# Nanobody recognition of a viral A-type inclusion protein

The target is the viral A-type inclusion protein from Sphingobacteriaceae.

Target sequence: MKKIFYLLSASTILLGSCQQQATKEAVKHQQLAEEAIMVHDEIMPQIAHFDKTTVKIDSILENLGQVLIKDPKADTATIRIDLITLKSNLEAATENMMTWMKEYNPDSTAVTYQEAEIQKIKAMKKQFEDVSLESNKKLGKL

Starting nanobody, numbered sequentially along its chain: QVQLVESGGGLVQPGRSLRLSCAASGYDTSYTPMAWYRQAPGKQRELVASILNERYTEYADSVKGRFTISRDNGKNTVYLQMNSLKPEDTAVYYCNVRLYDYWGQGTQVTVSS

Every complex described here is a computed model, and every binding outcome is a prediction rather than a measurement.

## Mutant 1: Y27Q, R98T, L99D

In the starting binder, Y27 grazes target D41, R98 hydrogen-bonds to the backbone of target M101, and L99 nestles among target I37, H40, W100, M101 and Y104. The three substitutions are predicted to impair binding severely, so the starting design remains the current lead.

The mutant cannot be placed reliably on the target. Burying a carboxylate in the largely nonpolar pocket around L99 is a likely cost, although the other substitutions may contribute.

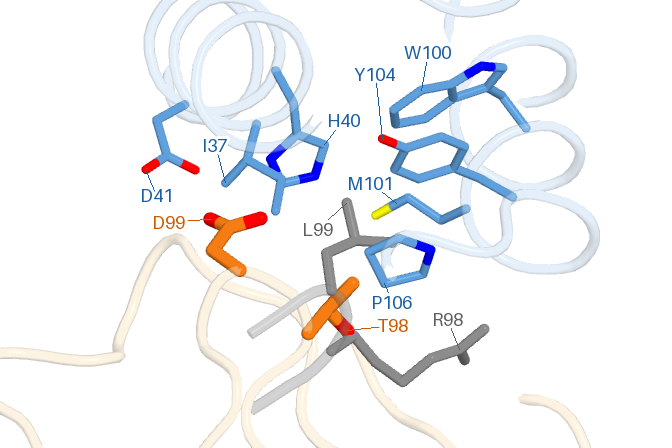
L99D and R98T are overlaid on the earlier pose, with old side chains gray, new ones orange, and target residues, including H40, W100 and M101, blue. Throughout, dashed lines are the polar contacts of just the one model drawn; the description keeps to bonds found in a majority of the models.

## Mutant 2: P33Y, N53T, Y100K

Binder P33 touches target M44 and M101, N53 hydrogen-bonds to target D51, and Y100 rests against target I37 while hydrogen-bonding to D41. This combination is predicted to improve binding and becomes the current lead.

Y33 keeps the M101 contact, T53 adds packing to its hydrogen bond with D51, and K100 forms a salt bridge with D41. Binder E58 also reaches target M98. A better match to the two aspartates may explain the gain, but no substitution can be credited alone.

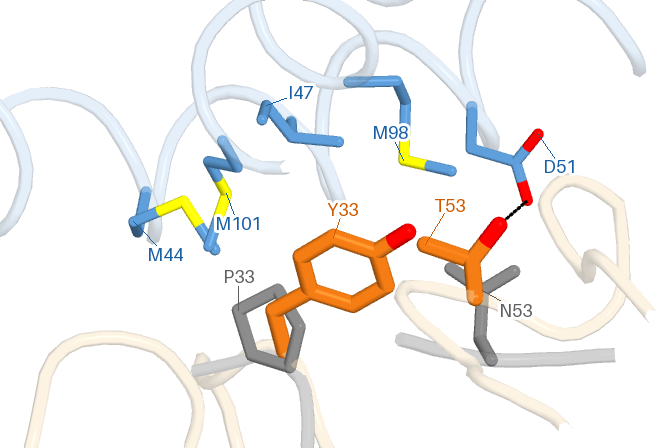
P33Y and N53T are shown with target M44, D51 and M101.

## Mutant 3: L52E, R55N

Binder L52 lies against target M44, I47 and M98, while R55 touches target T54 and forms salt bridges with D51 and E91. Replacing both is predicted to impair binding greatly.

No dependable complex emerges. The pair probably brings charge into a hydrophobic patch while removing a cation from an acidic one.

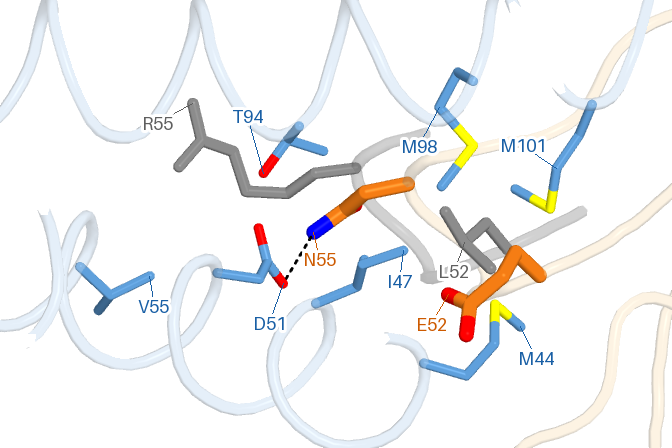
L52E and R55N appear beside target M44, I47, D51 and M98.

## Mutant 4: L52I, Y56R, R98N

Binder L52 occupies the hydrophobic patch, Y56 covers target T94 and M98, and R98 bonds to the target backbone at M101. These substitutions are predicted to impair binding, and the current lead stands.

I52 retains the patch, R56 pairs with target D51, and N98 touches target H40 and hydrogen-bonds to D41. However, binder R55 loses its salt bridge to D51, as does E58 to target K102. The new interactions may simply fail to repay those lost.

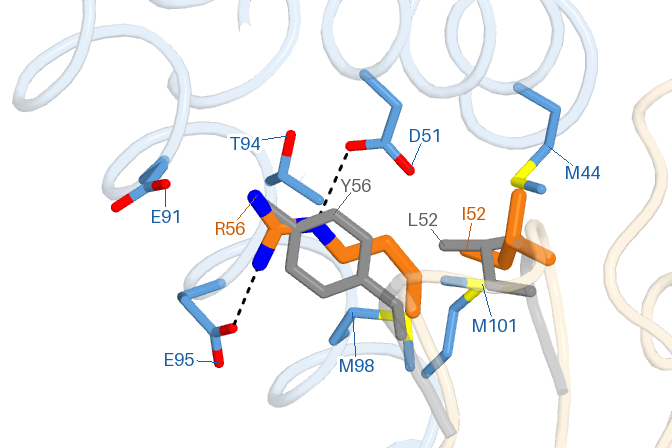
Y56R and L52I are shown with target M44, D51, T94 and M98.

## Mutant 5: Y31W, Y33L

Binder Y31 leans on target P45 and A48, and Y33 on target M101. Exchanging these tyrosines is predicted to impair binding sharply.

The modelled placement is too uncertain to assign contacts. Tryptophan may fit the surface poorly, or leucine may be an inadequate replacement for a flat ring.

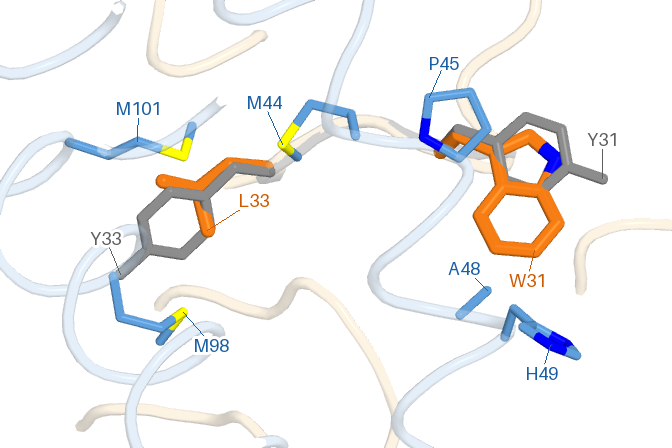
Y31W and Y33L are laid onto the earlier pose near target P45, A48 and M101.

## Mutant 6: Y33I, R55Y, Y56W

Binder Y33 meets target M101, R55 bridges target D51 and E91, and Y56 contacts target T94 and M98. Together, the substitutions are predicted to impair binding heavily.

No trustworthy binding geometry is found. Tyrosine cannot reproduce arginine's salt bridges, which offers one explanation, and the bulk of W56 offers another.

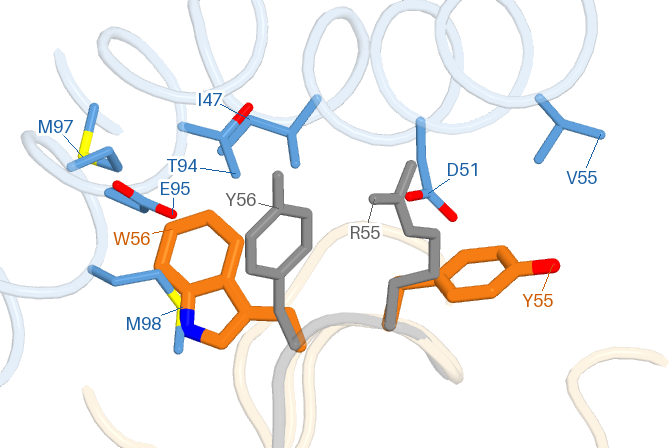
Y56W and R55Y are superimposed on the earlier pose beside target D51, T94 and M98.

## Mutant 7: E58S, L99R, K100I

Binder E58 and K100 form salt bridges with target K102 and D41, respectively, while L99 contacts target H40, W100 and M101. Changing all three is predicted to impair binding severely.

The model cannot settle on an orientation. Removing two charge pairs while placing arginine in the pocket plausibly accounts for the loss.

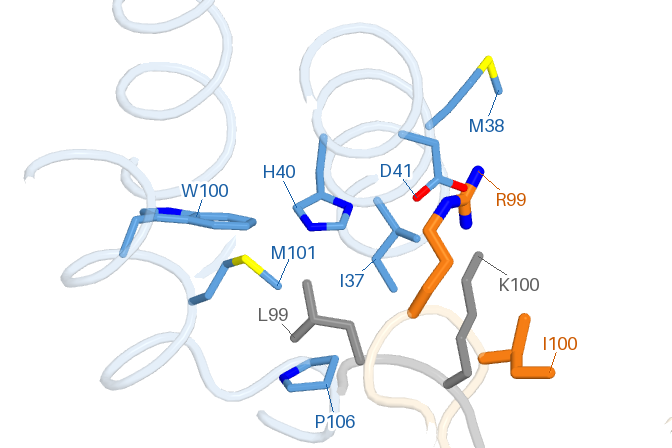
L99R and K100I are overlaid on the earlier pose near target H40, D41 and W100.

## Mutant 8: Y31A, Y33K

Binder Y31 spans target P45 and A48, and Y33 adjoins target M101. Here the substitutions are predicted to impair binding.

A31 reaches only P45, while K33 still touches M101. Binder L99 trades target M101 for I37, and E58 loses target M98. Reduced coverage by the two rings probably outweighs a new hydrogen bond from binder R98 to the backbone of target Y104.

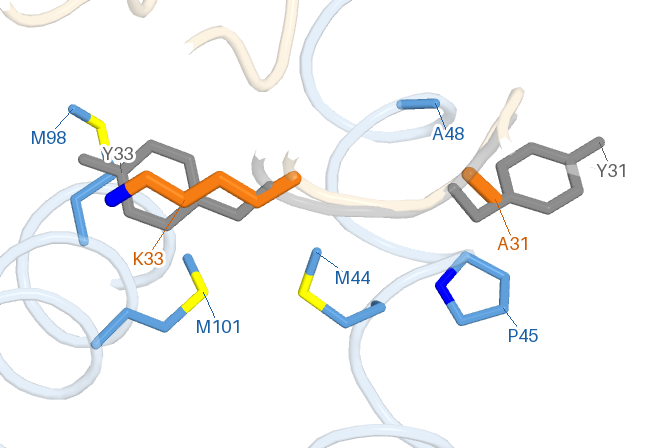
Y33K and Y31A appear with target P45, A48 and M101.

## Mutant 9: Y33P, R98G, K100R

Binder Y33 and R98 both engage target M101, and K100 pairs with target D41. This set, which restores the original proline, is predicted to impair binding greatly.

P33 touches M101, and R100 bridges target E34 and D41 while contacting I37. G98 makes no lasting contact, however, and binder Y31 loses target A48. Glycine may loosen the CDR3 loop, so an extra salt bridge need not bring a net gain.

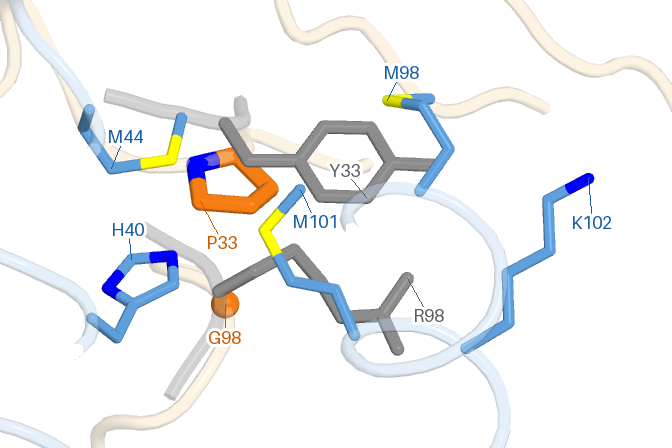
Y33P and R98G are shown near target M44, M101 and K102.

## Mutant 10: S30T, L99V

Binder S30 has no persistent partner, whereas L99 sits against target H40, W100 and M101. These conservative substitutions are predicted to improve binding, and both enter the current lead.

T30 remains unengaged, and V99 keeps the same partners. Binder R98 now touches target K102 and K100 reaches target I37, although E58 loses target M98 and R55 nears the similarly charged target K87. The shorter valine may let CDR3 seat more comfortably, but an indirect effect of T30 remains possible.

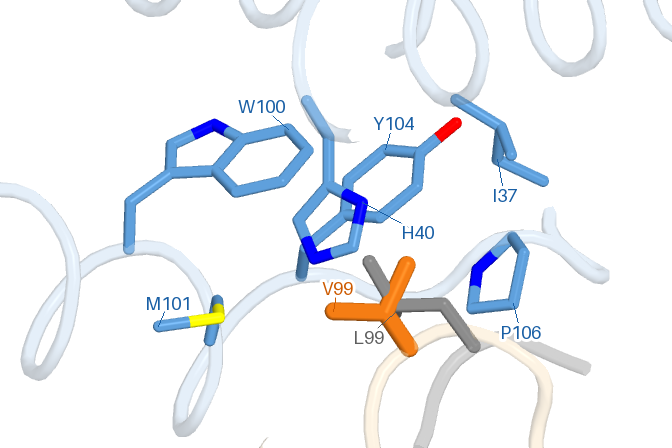
L99V is shown among target H40, W100, M101 and Y104.

## Mutant 11: L52M, R98E

Binder L52 now contacts target I47, M98 and M101, and R98 lies alongside target K102. Substituting both is predicted to impair binding markedly.

M52 stays on the hydrophobic patch, touching target M44, I47 and M98, while E98 only brushes target H40. The contacts explain little of so large a loss, though glutamate may be unwelcome on a face bearing target D41 and D107.

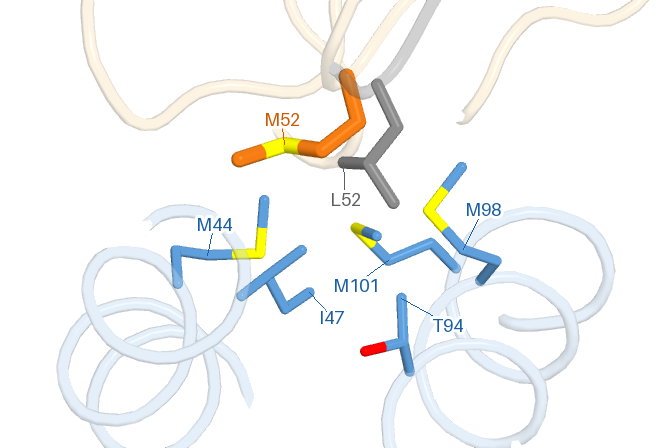
L52M appears with target M44, I47, M98 and M101.

## Mutant 12: T32A, D101N

Binder T32 skims target M44, and D101 lies near target D107. The two substitutions are predicted to improve binding, making this mutant the current lead.

A32 still only skims M44, N101 lightly touches target P106 and D107, and binder R98 leaves target K102. Asparagine preserves aspartate's approximate shape without its charge, so relief of repulsion is a likely reason, although T32A is not tested separately.

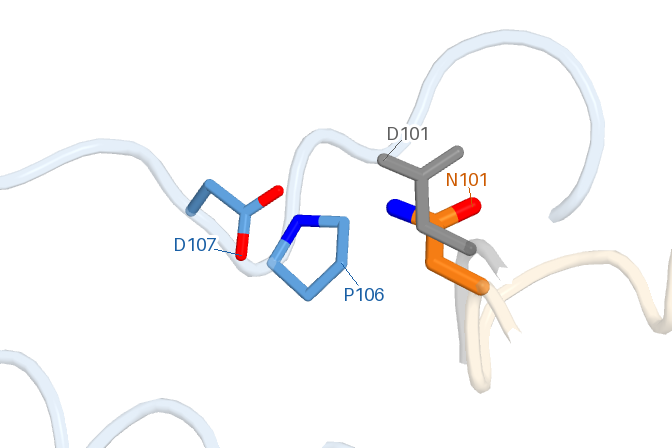
D101N is shown beside target P106 and D107.

## Mutant 13: Y31E, R55S, V99I

Binder Y31 covers target M44, P45 and A48, R55 pairs with target D51 and E91, and V99 fills the pocket at target W100. These changes are predicted to impair binding strongly.

E31 retains only A48, S55 offers just a hydrogen bond to D51, and I99 gains target I37 but loses W100 and Y104. Lost aromatic packing and salt bridges probably contribute, leaving isoleucine's own effect unclear.

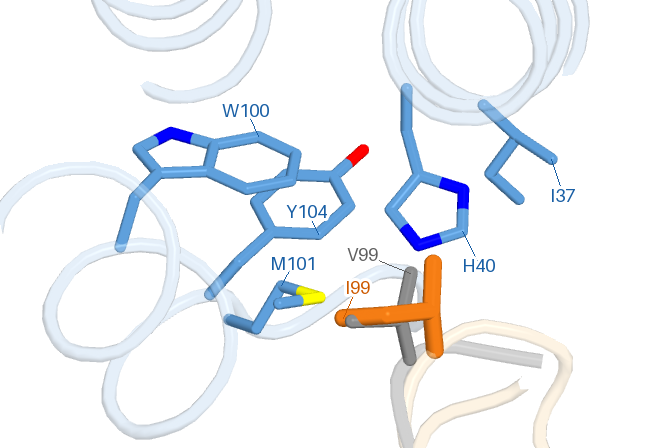
V99I is shown with target I37, H40, W100, M101 and Y104.

## Mutant 14: Y33L, L52A, V99K

Binder Y33, L52 and V99 surround target M101, with L52 also touching target I47 and M98. Replacing this trio is predicted to impair binding severely.

L33 keeps only M101 and A52 only M98. K99 hydrogen-bonds to the target backbone at M101 and Y104 but leaves H40 and W100. The polar bonds appear to be poor compensation for the lost nonpolar contact.

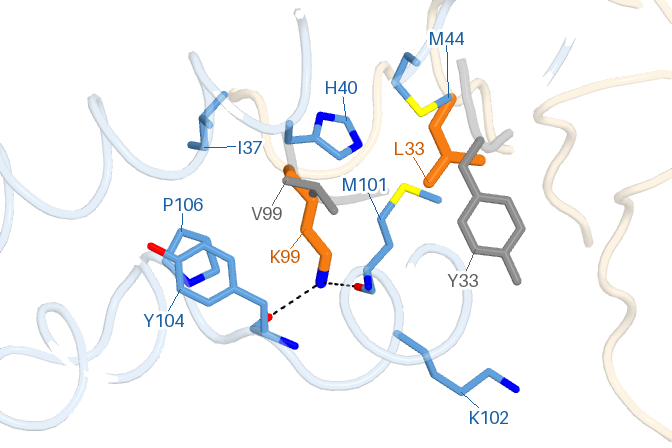
V99K and Y33L appear near target H40, M101, K102 and Y104.

## Mutant 15: L52Y, E58D

Binder L52 rests on target I47, M98 and M101, and E58 pairs with target K102. Enlarging the first and shortening the second is predicted to impair binding greatly.

Y52 hydrogen-bonds to the backbone of target M44, and D58 preserves the salt bridge, but binder T53 loses its hold on target D51. The larger ring may push its neighbour out of position.

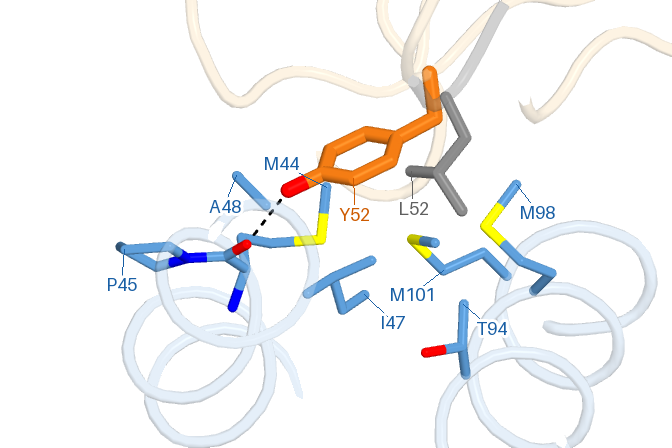
L52Y is shown against target M44, I47 and M98.

## Mutant 16: Y33I, T53L

Binder Y33 contacts target M101 and K102, while T53 hydrogen-bonds to target D51. The aliphatic replacements are predicted to impair binding sharply.

I33 keeps both partners, but L53 turns to target I47 and A48, and binder Y31 loses A48. Leucine's side chain cannot hydrogen-bond and may crowd Y31. New hydrogen bonds from binder Y56 and R98 apparently do not compensate.

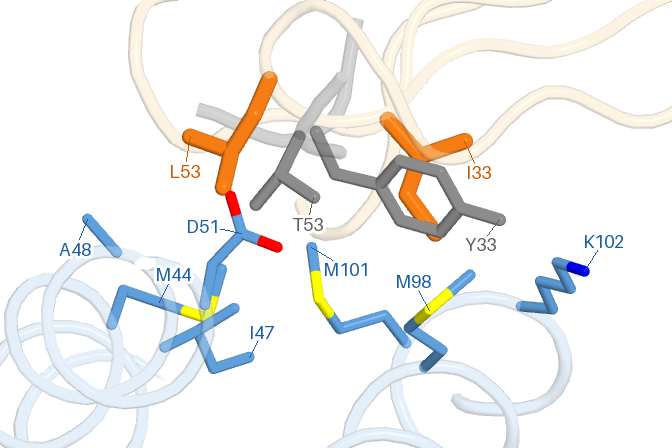
Y33I and T53L appear with target I47, A48, D51 and M101.

## Mutant 17: L52G, T53S, E58D

Binder L52 sits on the hydrophobic patch, T53 bonds to target D51, and E58 pairs with target K102. Trimming all three is predicted to impair binding heavily.

The nanobody shifts, leaving G52 and S53 in only glancing contact with target M98. D58 keeps its salt bridge, but binder Y31 slides off target M44 and P45. Losing leucine plausibly removes a support that positions the binder.

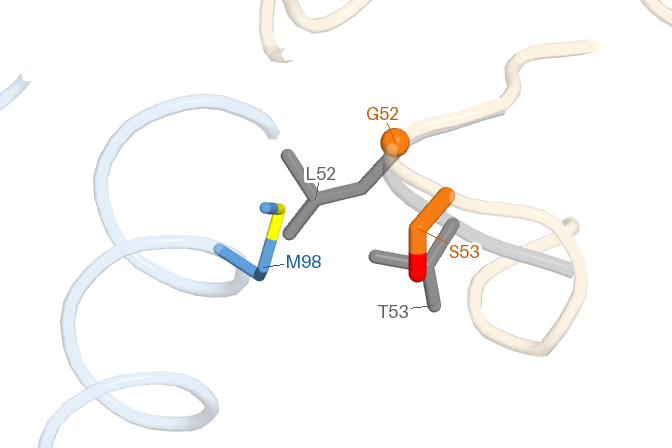
L52G and T53S are shown near target M98, with the old binder laid onto the new pose.

## The best design and what the target favors

Mutant 12 is the best design overall. Its accumulated substitutions, S30T, T32A, P33Y, N53T, L99V, Y100K and D101N, are predicted to improve binding greatly over the start, and its interface is modelled with confidence.

Final sequence: QVQLVESGGGLVQPGRSLRLSCAASGYDTTYAYMAWYRQAPGKQRELVASILTERYTEYADSVKGRFTISRDNGKNTVYLQMNSLKPEDTAVYYCNVRVKNYWGQGTQVTVSS

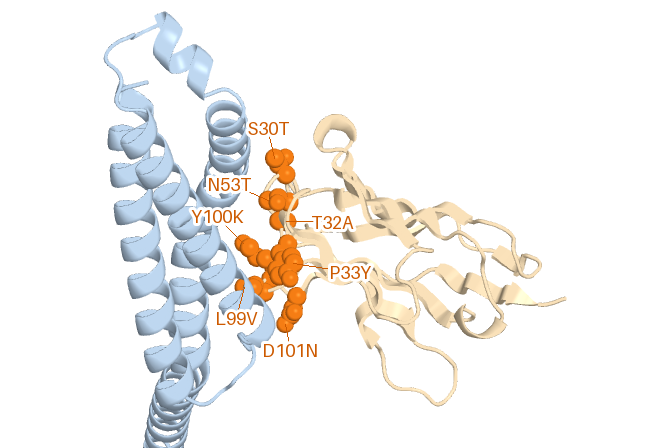
The final complex shows the target in pale blue and the binder in pale orange, with side chains that differ from the start as orange spheres.

The predictions favor a closely fitted nonpolar centre. Binder L52 meets target I47, M98 and M101, and the compact V99 occupies the pocket of target H40, W100, M101 and Y104. Tyrosines at binder positions 31, 33 and 56 cover the adjoining helical surfaces.

Around this centre, they favor complementary polar groups: a small hydrogen-bond donor at binder position 53 for target D51, arginine at 55 for target D51 and E91, glutamate at 58 for target K102, and lysine at 100 for target D41. A neutral residue at binder position 101 appears to suit target D107. Binder R98 lacks a steady final contact, yet every mutant replacing it fares worse.

The predictions disfavor charge at binder positions 52 and 99, large size changes at 52, and loss of the tyrosines or R55, even when new contacts form. Because every mutant combines substitutions, these preferences for individual positions remain inferences.